The binder, an antibody Fv, covers a patch of macrophage migration inhibitory factor (MIF) from Oscillospiraceae. This surface is made mostly of loops and helices, and it mixes exposed aromatic rings with polar side chains and backbone groups. All structures and outcomes here are computed, so every change in binding is a prediction rather than a measurement.

Target sequence: MPFIHAKFTTTPTPEEMDAIKTDLGKAITKIPGKSEAWLMVQLQGGCALWHQGKAFEKIAMVEVQIYGTPSDESCNALTGEITKILENRLGYPPEHVYVSYQFCTQWGWNGSNF

Starting design: VH: QVQLQQSGPGLVKPSGTLSLTCAVSGASISIDYSSSWVRQSPGRGLEWIGGIYGRRFPIYSPSLKSRVTMSVDQPKNQFSLHLTSVTAADTAVYYCARTEDWGEYWGQGTLVTVSS VL: DIQLTQSPSSLSVSVGDRVTITCRASQAVTNDMAWYQQKPGKAPKLLLYANFNLASGVPSRFSGSGSGTDFTLTISSLQPEDFATYYCQHHGPYSFFGGGTKVEIK

Numbering runs sequentially along each chain, with no antibody scheme. Binder residues are marked heavy or light, and unmarked residues belong to MIF.

## Design 1

What does light N51D, in CDR-L2, do to the starting design?

Prediction: It is computed to be strongly unfavorable, and the model finds no reliable placement for the antibody. Light N51 has no stable contact with MIF, so the contacts do not explain the loss. The added negative charge may disturb the loop.

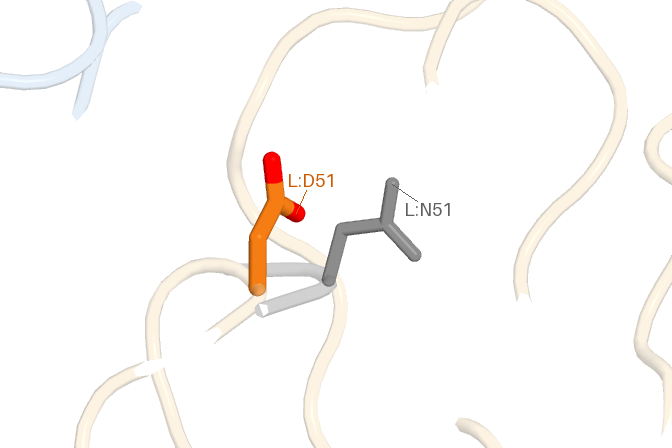
Light N51D is shown with the old side chain gray and the new one orange; target residues, blue in the close-ups, are too distant to appear here. Dashes in these pictures mark polar contacts in a single prediction; the text follows the consensus of the predictions, so the two can differ.

## Design 2

How does the starting design fare with heavy I31F in CDR-H1, light D32L in CDR-L1 and light H91I in CDR-L3?

Prediction: A large predicted loss follows, with no dependable bound structure. Originally, heavy I31 rests against Y67 and G68, light H91 grazes A37, and light D32 hydrogen-bonds to S35 and the A37 backbone. Leucine's side chain cannot make those bonds, a plausible cause, though no edit is isolated.

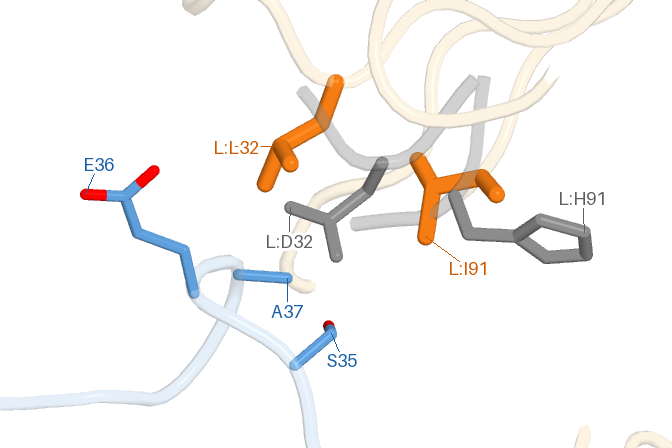
Light D32L and light H91I are shown beside S35, E36 and A37.

## Design 3

What follows from heavy Y33S in CDR-H1, heavy F57L in CDR-H2 and light F52G in CDR-L2?

Prediction: The set is predicted to strengthen binding, and it becomes the best design so far. Heavy F57 lies against W109, S112 and F114, whereas leucine meets N113 and F114. The other edits give up heavy Y33's faint touch on P32 and light F52's contact with K26.

Meanwhile, heavy R56 gains a hydrogen bond to the F114 backbone, heavy Y53 reaches M1, and heavy D32 settles against T69. Trimming the aromatic side chains may let the loops seat better, but the credit is shared.

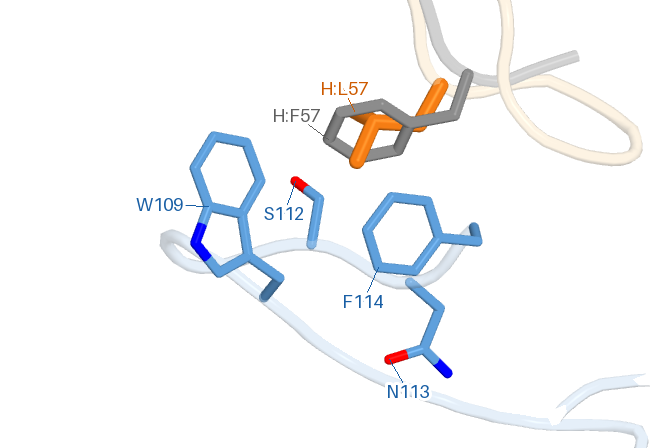
Heavy F57L is shown with W109, S112, N113 and F114.

## Design 4

How do heavy Y53H in CDR-H2 and heavy G103D in CDR-H3 affect the best design so far?

Prediction: The pair outperforms it in silico and is carried forward. Histidine keeps the tyrosine's contacts with M1 and F114 and adds W38, so the smaller ring may fit this aromatic area better. Heavy R56 shifts its backbone partner from F114 to N113. Heavy position 103 has no lasting target contact either way, but an indirect contribution remains possible.

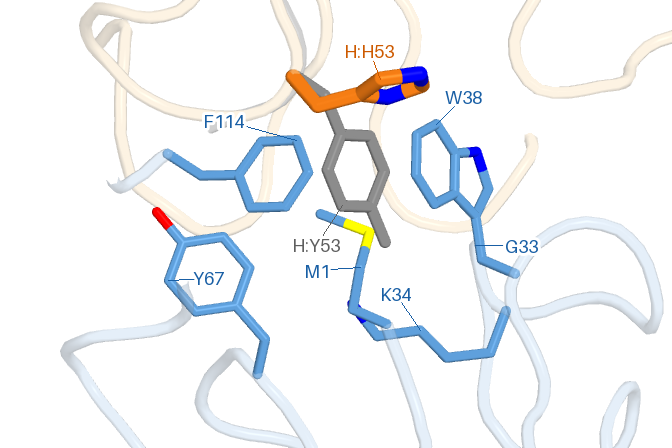
Heavy Y53H is shown among M1, G33, K34, W38, Y67 and F114.

## Design 5

What happens with heavy D32Y in CDR-H1, plus light T30P and light D32G in CDR-L1?

Prediction: This design is predicted to bind far more weakly, and its position on MIF is uncertain. The edits replace the side chains that hydrogen-bond to T69 (heavy D32), touch E36 (light T30), and bond to S35 and A37 (light D32). Proline and glycine could also reshape CDR-L1. Any of these changes might be responsible.

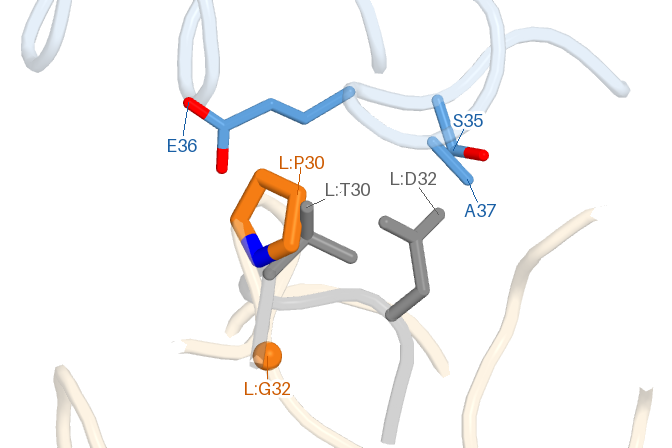
Light T30P and light D32G are overlaid on the earlier design's pose near S35, E36 and A37.

## Design 6

What is the effect of heavy D32N alone?

Prediction: Computed binding is essentially unchanged, and the edit is not adopted. Asparagine keeps the hydrogen bonds to T69, including its backbone, although heavy R56 loses its bond to N113. This site seems to need aspartate's shape and hydrogen bonding more than its charge.

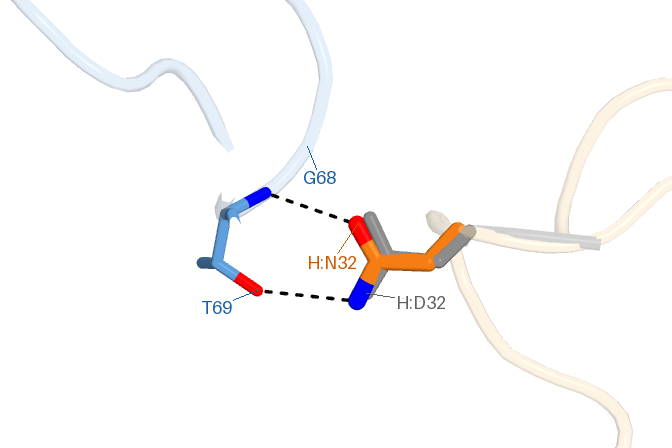
Heavy D32N is shown next to G68 and T69.

## Design 7

How does heavy D32T fare alongside heavy D101V in CDR-H3?

Prediction: The pair underperforms badly in silico, leaving no trustworthy model of the complex. Threonine may lack the reach to bond to T69 as heavy D32 does, while valine removes the charge from a residue lying against P32. Their effects cannot be separated here.

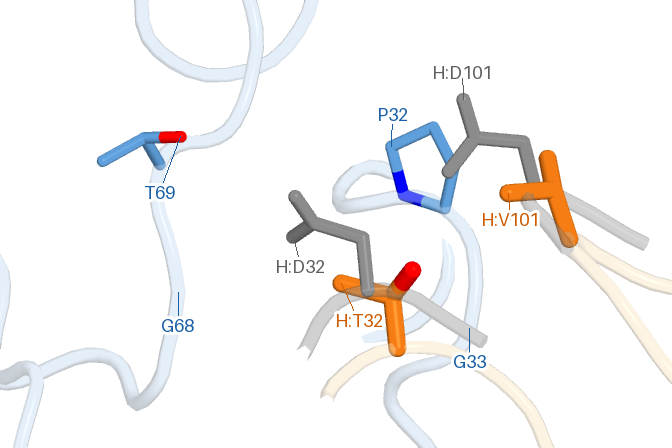
Heavy D101V and heavy D32T are shown with P32, G33, G68 and T69.

## Design 8

What does heavy P58K, in CDR-H2, do?

Prediction: It brings a predicted gain and joins the best design so far. Neither proline nor lysine makes a persistent contact with MIF, but other contacts move. Heavy R56 returns from the N113 backbone to that of F114, light T30 gains A37, and light N31 gains E36, while heavy H53 leaves M1 and W38. Removing proline may relax the loop and let the antibody settle differently.

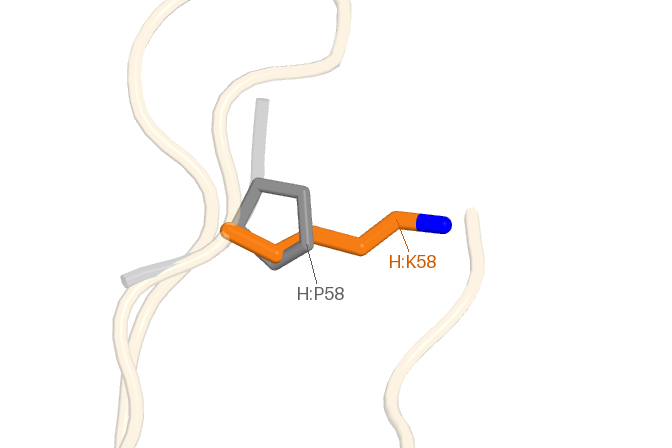
Heavy P58K is shown with no target residue near enough to draw.

## Design 9

What comes of heavy G54P in CDR-H2, heavy D101N in CDR-H3 and light A50G in CDR-L2?

Prediction: Together they are predicted to weaken binding severely, and no convincing bound arrangement emerges. Beforehand, heavy G54 brushes Y67, heavy D101 meets P32, and light A50 rests on T29. A stiffened backbone, a lost charge or a missing methyl group could each contribute.

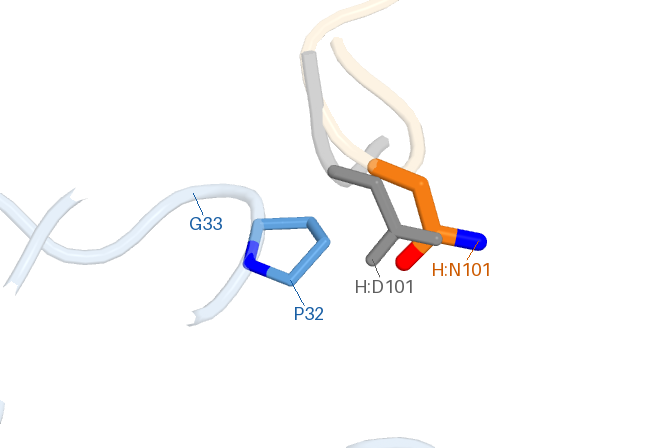
Heavy D101N is overlaid on the earlier design's pose beside P32 and G33.

## Design 10

How does heavy R56F in CDR-H2, with heavy D101L, compare with the best design so far?

Prediction: It is computed to be unfavorable. Phenylalanine leans on N113 but gives up arginine's hydrogen bond to the F114 backbone, while the new leucine still touches P32. Heavy L57 gains a backbone bond with N113 but leaves S112, which it had been contacting, and heavy D32 loses its bonds to T69. The new contacts apparently fail to repay the lost ones.

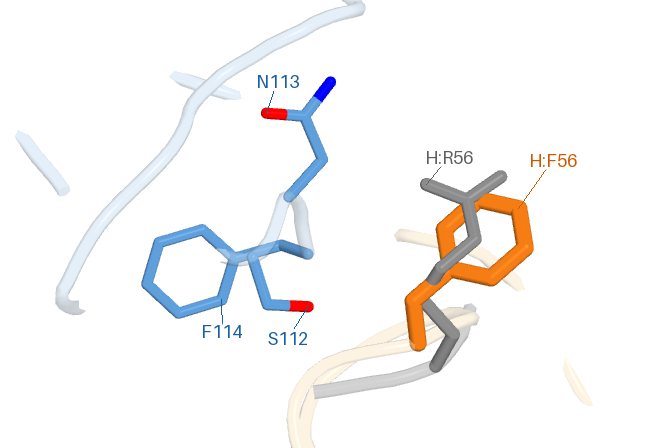
Heavy R56F is shown with S112, N113 and F114.

## Design 11

What does heavy D101S do on its own?

Prediction: The result is a predicted loss. Serine still touches P32, but neighboring heavy W102 loses both its contact with T29 and its hydrogen bond to that residue's backbone. Heavy L57 also leaves S112. Aspartate may therefore help hold CDR-H3 in a productive shape.

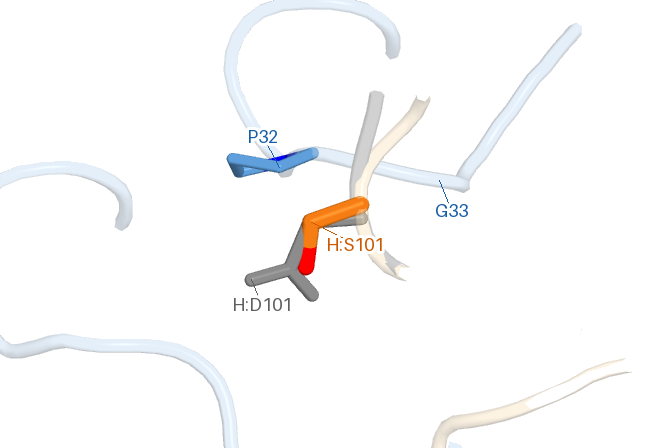
Heavy D101S is shown beside P32 and G33.

## Design 12

What is the outcome of heavy G54S with light P93L in CDR-L3?

Prediction: This design is predicted to bind more weakly. Serine adds a hydrogen bond to Y67 and nestles against Y67 and F114, and leucine keeps proline's contacts with W38 and W109. Only the contact of heavy L57 with S112 disappears, so the contacts explain little. The original glycine or proline may support its loop's shape.

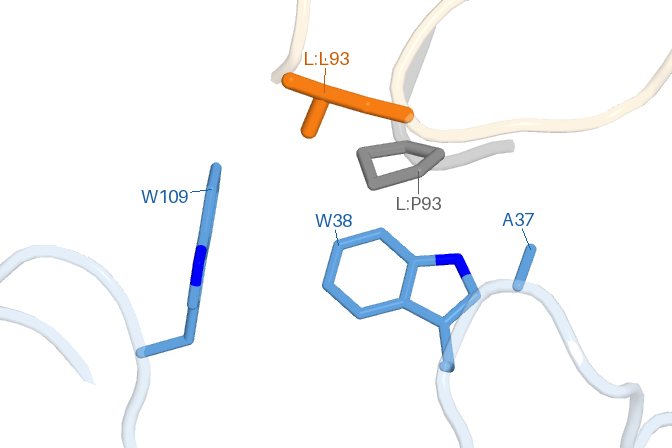
Light P93L is shown with A37, W38 and W109.

## Design 13

How do heavy I31Y, light N53H in CDR-L2 and light P93M perform together?

Prediction: They underperform in silico. Heavy Y31 keeps Y67 and G68, reaches T105, and makes a backbone hydrogen bond to Y67. Light H53 turns a marginal contact with T29 into a hydrogen bond, methionine keeps W38 and W109, and heavy W102 gains S35. However, heavy D32 loses its bonds to T69 and heavy L57 leaves S112. The bulky tyrosine may displace the adjacent aspartate, though that edit is not isolated.

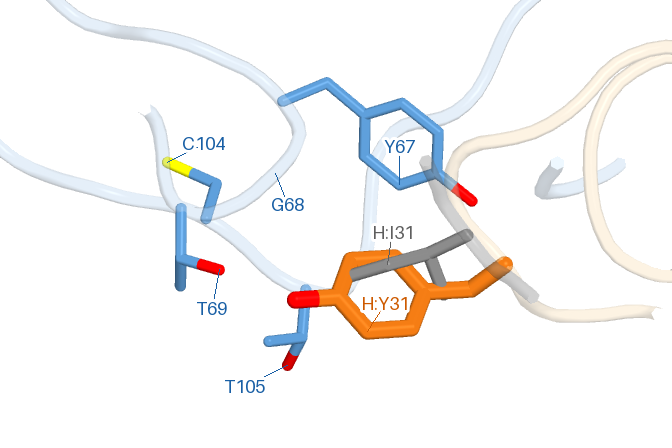
Heavy I31Y is shown with Y67, G68, T69, C104 and T105.

## Design 14

What does light D32E do by itself?

Prediction: It is predicted to weaken binding sharply, and the antibody can no longer be placed reliably. Aspartate bonds to S35 and the A37 backbone while sitting close to the negative E36. Glutamate keeps the charge but is one carbon longer, which may spoil those bonds or worsen the repulsion.

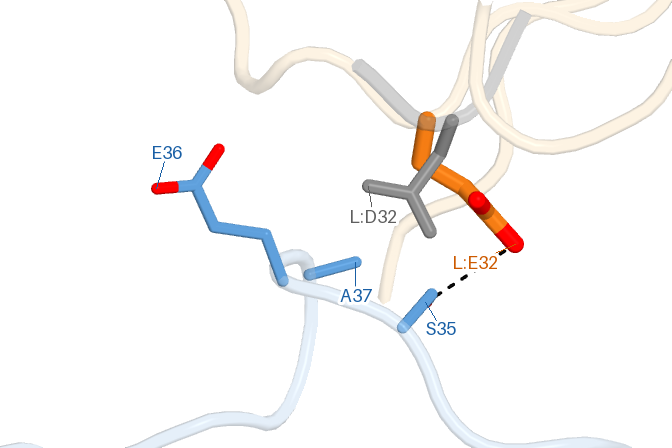
Light D32E is shown beside S35, E36 and A37.

## Design 15

What is the effect of heavy D101T alone?

Prediction: It gives a large predicted loss. Threonine still touches P32, and only the contact of heavy L57 with S112 is lost, which hardly explains so large a drop. As with serine, touching P32 seems insufficient without aspartate's charge or shape.

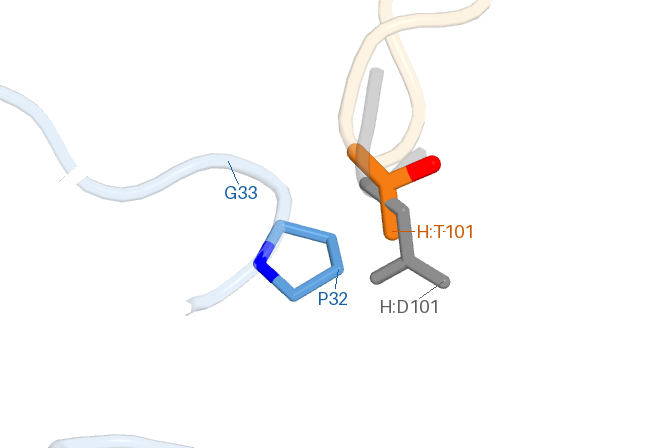
Heavy D101T is shown beside P32 and G33.

## The overall best

Design 8 is the overall best, carrying heavy Y33S, Y53H, F57L, P58K and G103D, plus light F52G. It is predicted to bind far more tightly than the starting design, and its modelled interface is moderately confident.

Final sequence: VH: QVQLQQSGPGLVKPSGTLSLTCAVSGASISIDSSSSWVRQSPGRGLEWIGGIHGRRLKIYSPSLKSRVTMSVDQPKNQFSLHLTSVTAADTAVYYCARTEDWDEYWGQGTLVTVSS VL: DIQLTQSPSSLSVSVGDRVTITCRASQAVTNDMAWYQQKPGKAPKLLLYANGNLASGVPSRFSGSGSGTDFTLTISSLQPEDFATYYCQHHGPYSFFGGGTKVEIK

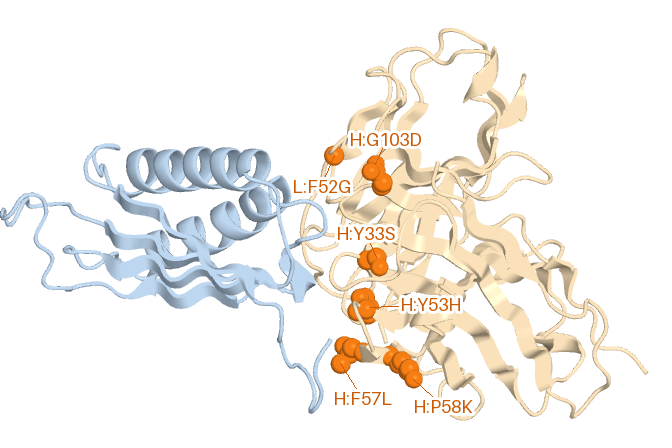
The final complex is shown with the target pale blue, the binder pale orange, and side chains that differ from the start as orange spheres.

## What this target wants

The predictions favor short polar side chains at the hydrogen-bonding sites: aspartate at light 32 for S35 and A37, and aspartate or asparagine at heavy 32 for T69. They also favor aspartate at heavy 101, beside heavy W102, which covers T29 and P32 through K34.

Around the aromatic W38, W109 and F114, the favored design uses heavy H53, L57 and I59 with light P93. Heavy R55 and R56 bond to the backbones of T105 and F114, and heavy I31 covers Y67 and G68. Lysine is favored over proline at heavy 58, apparently for indirect reasons.

The predictions argue against lengthening light D32, replacing heavy D101, or putting aspartate at light 51. More tentatively, since the evidence comes from combined edits, they discourage bulky rings at heavy 31, replacing heavy G54 or light P93, and adding contacts at the expense of the hydrogen bonds to T69.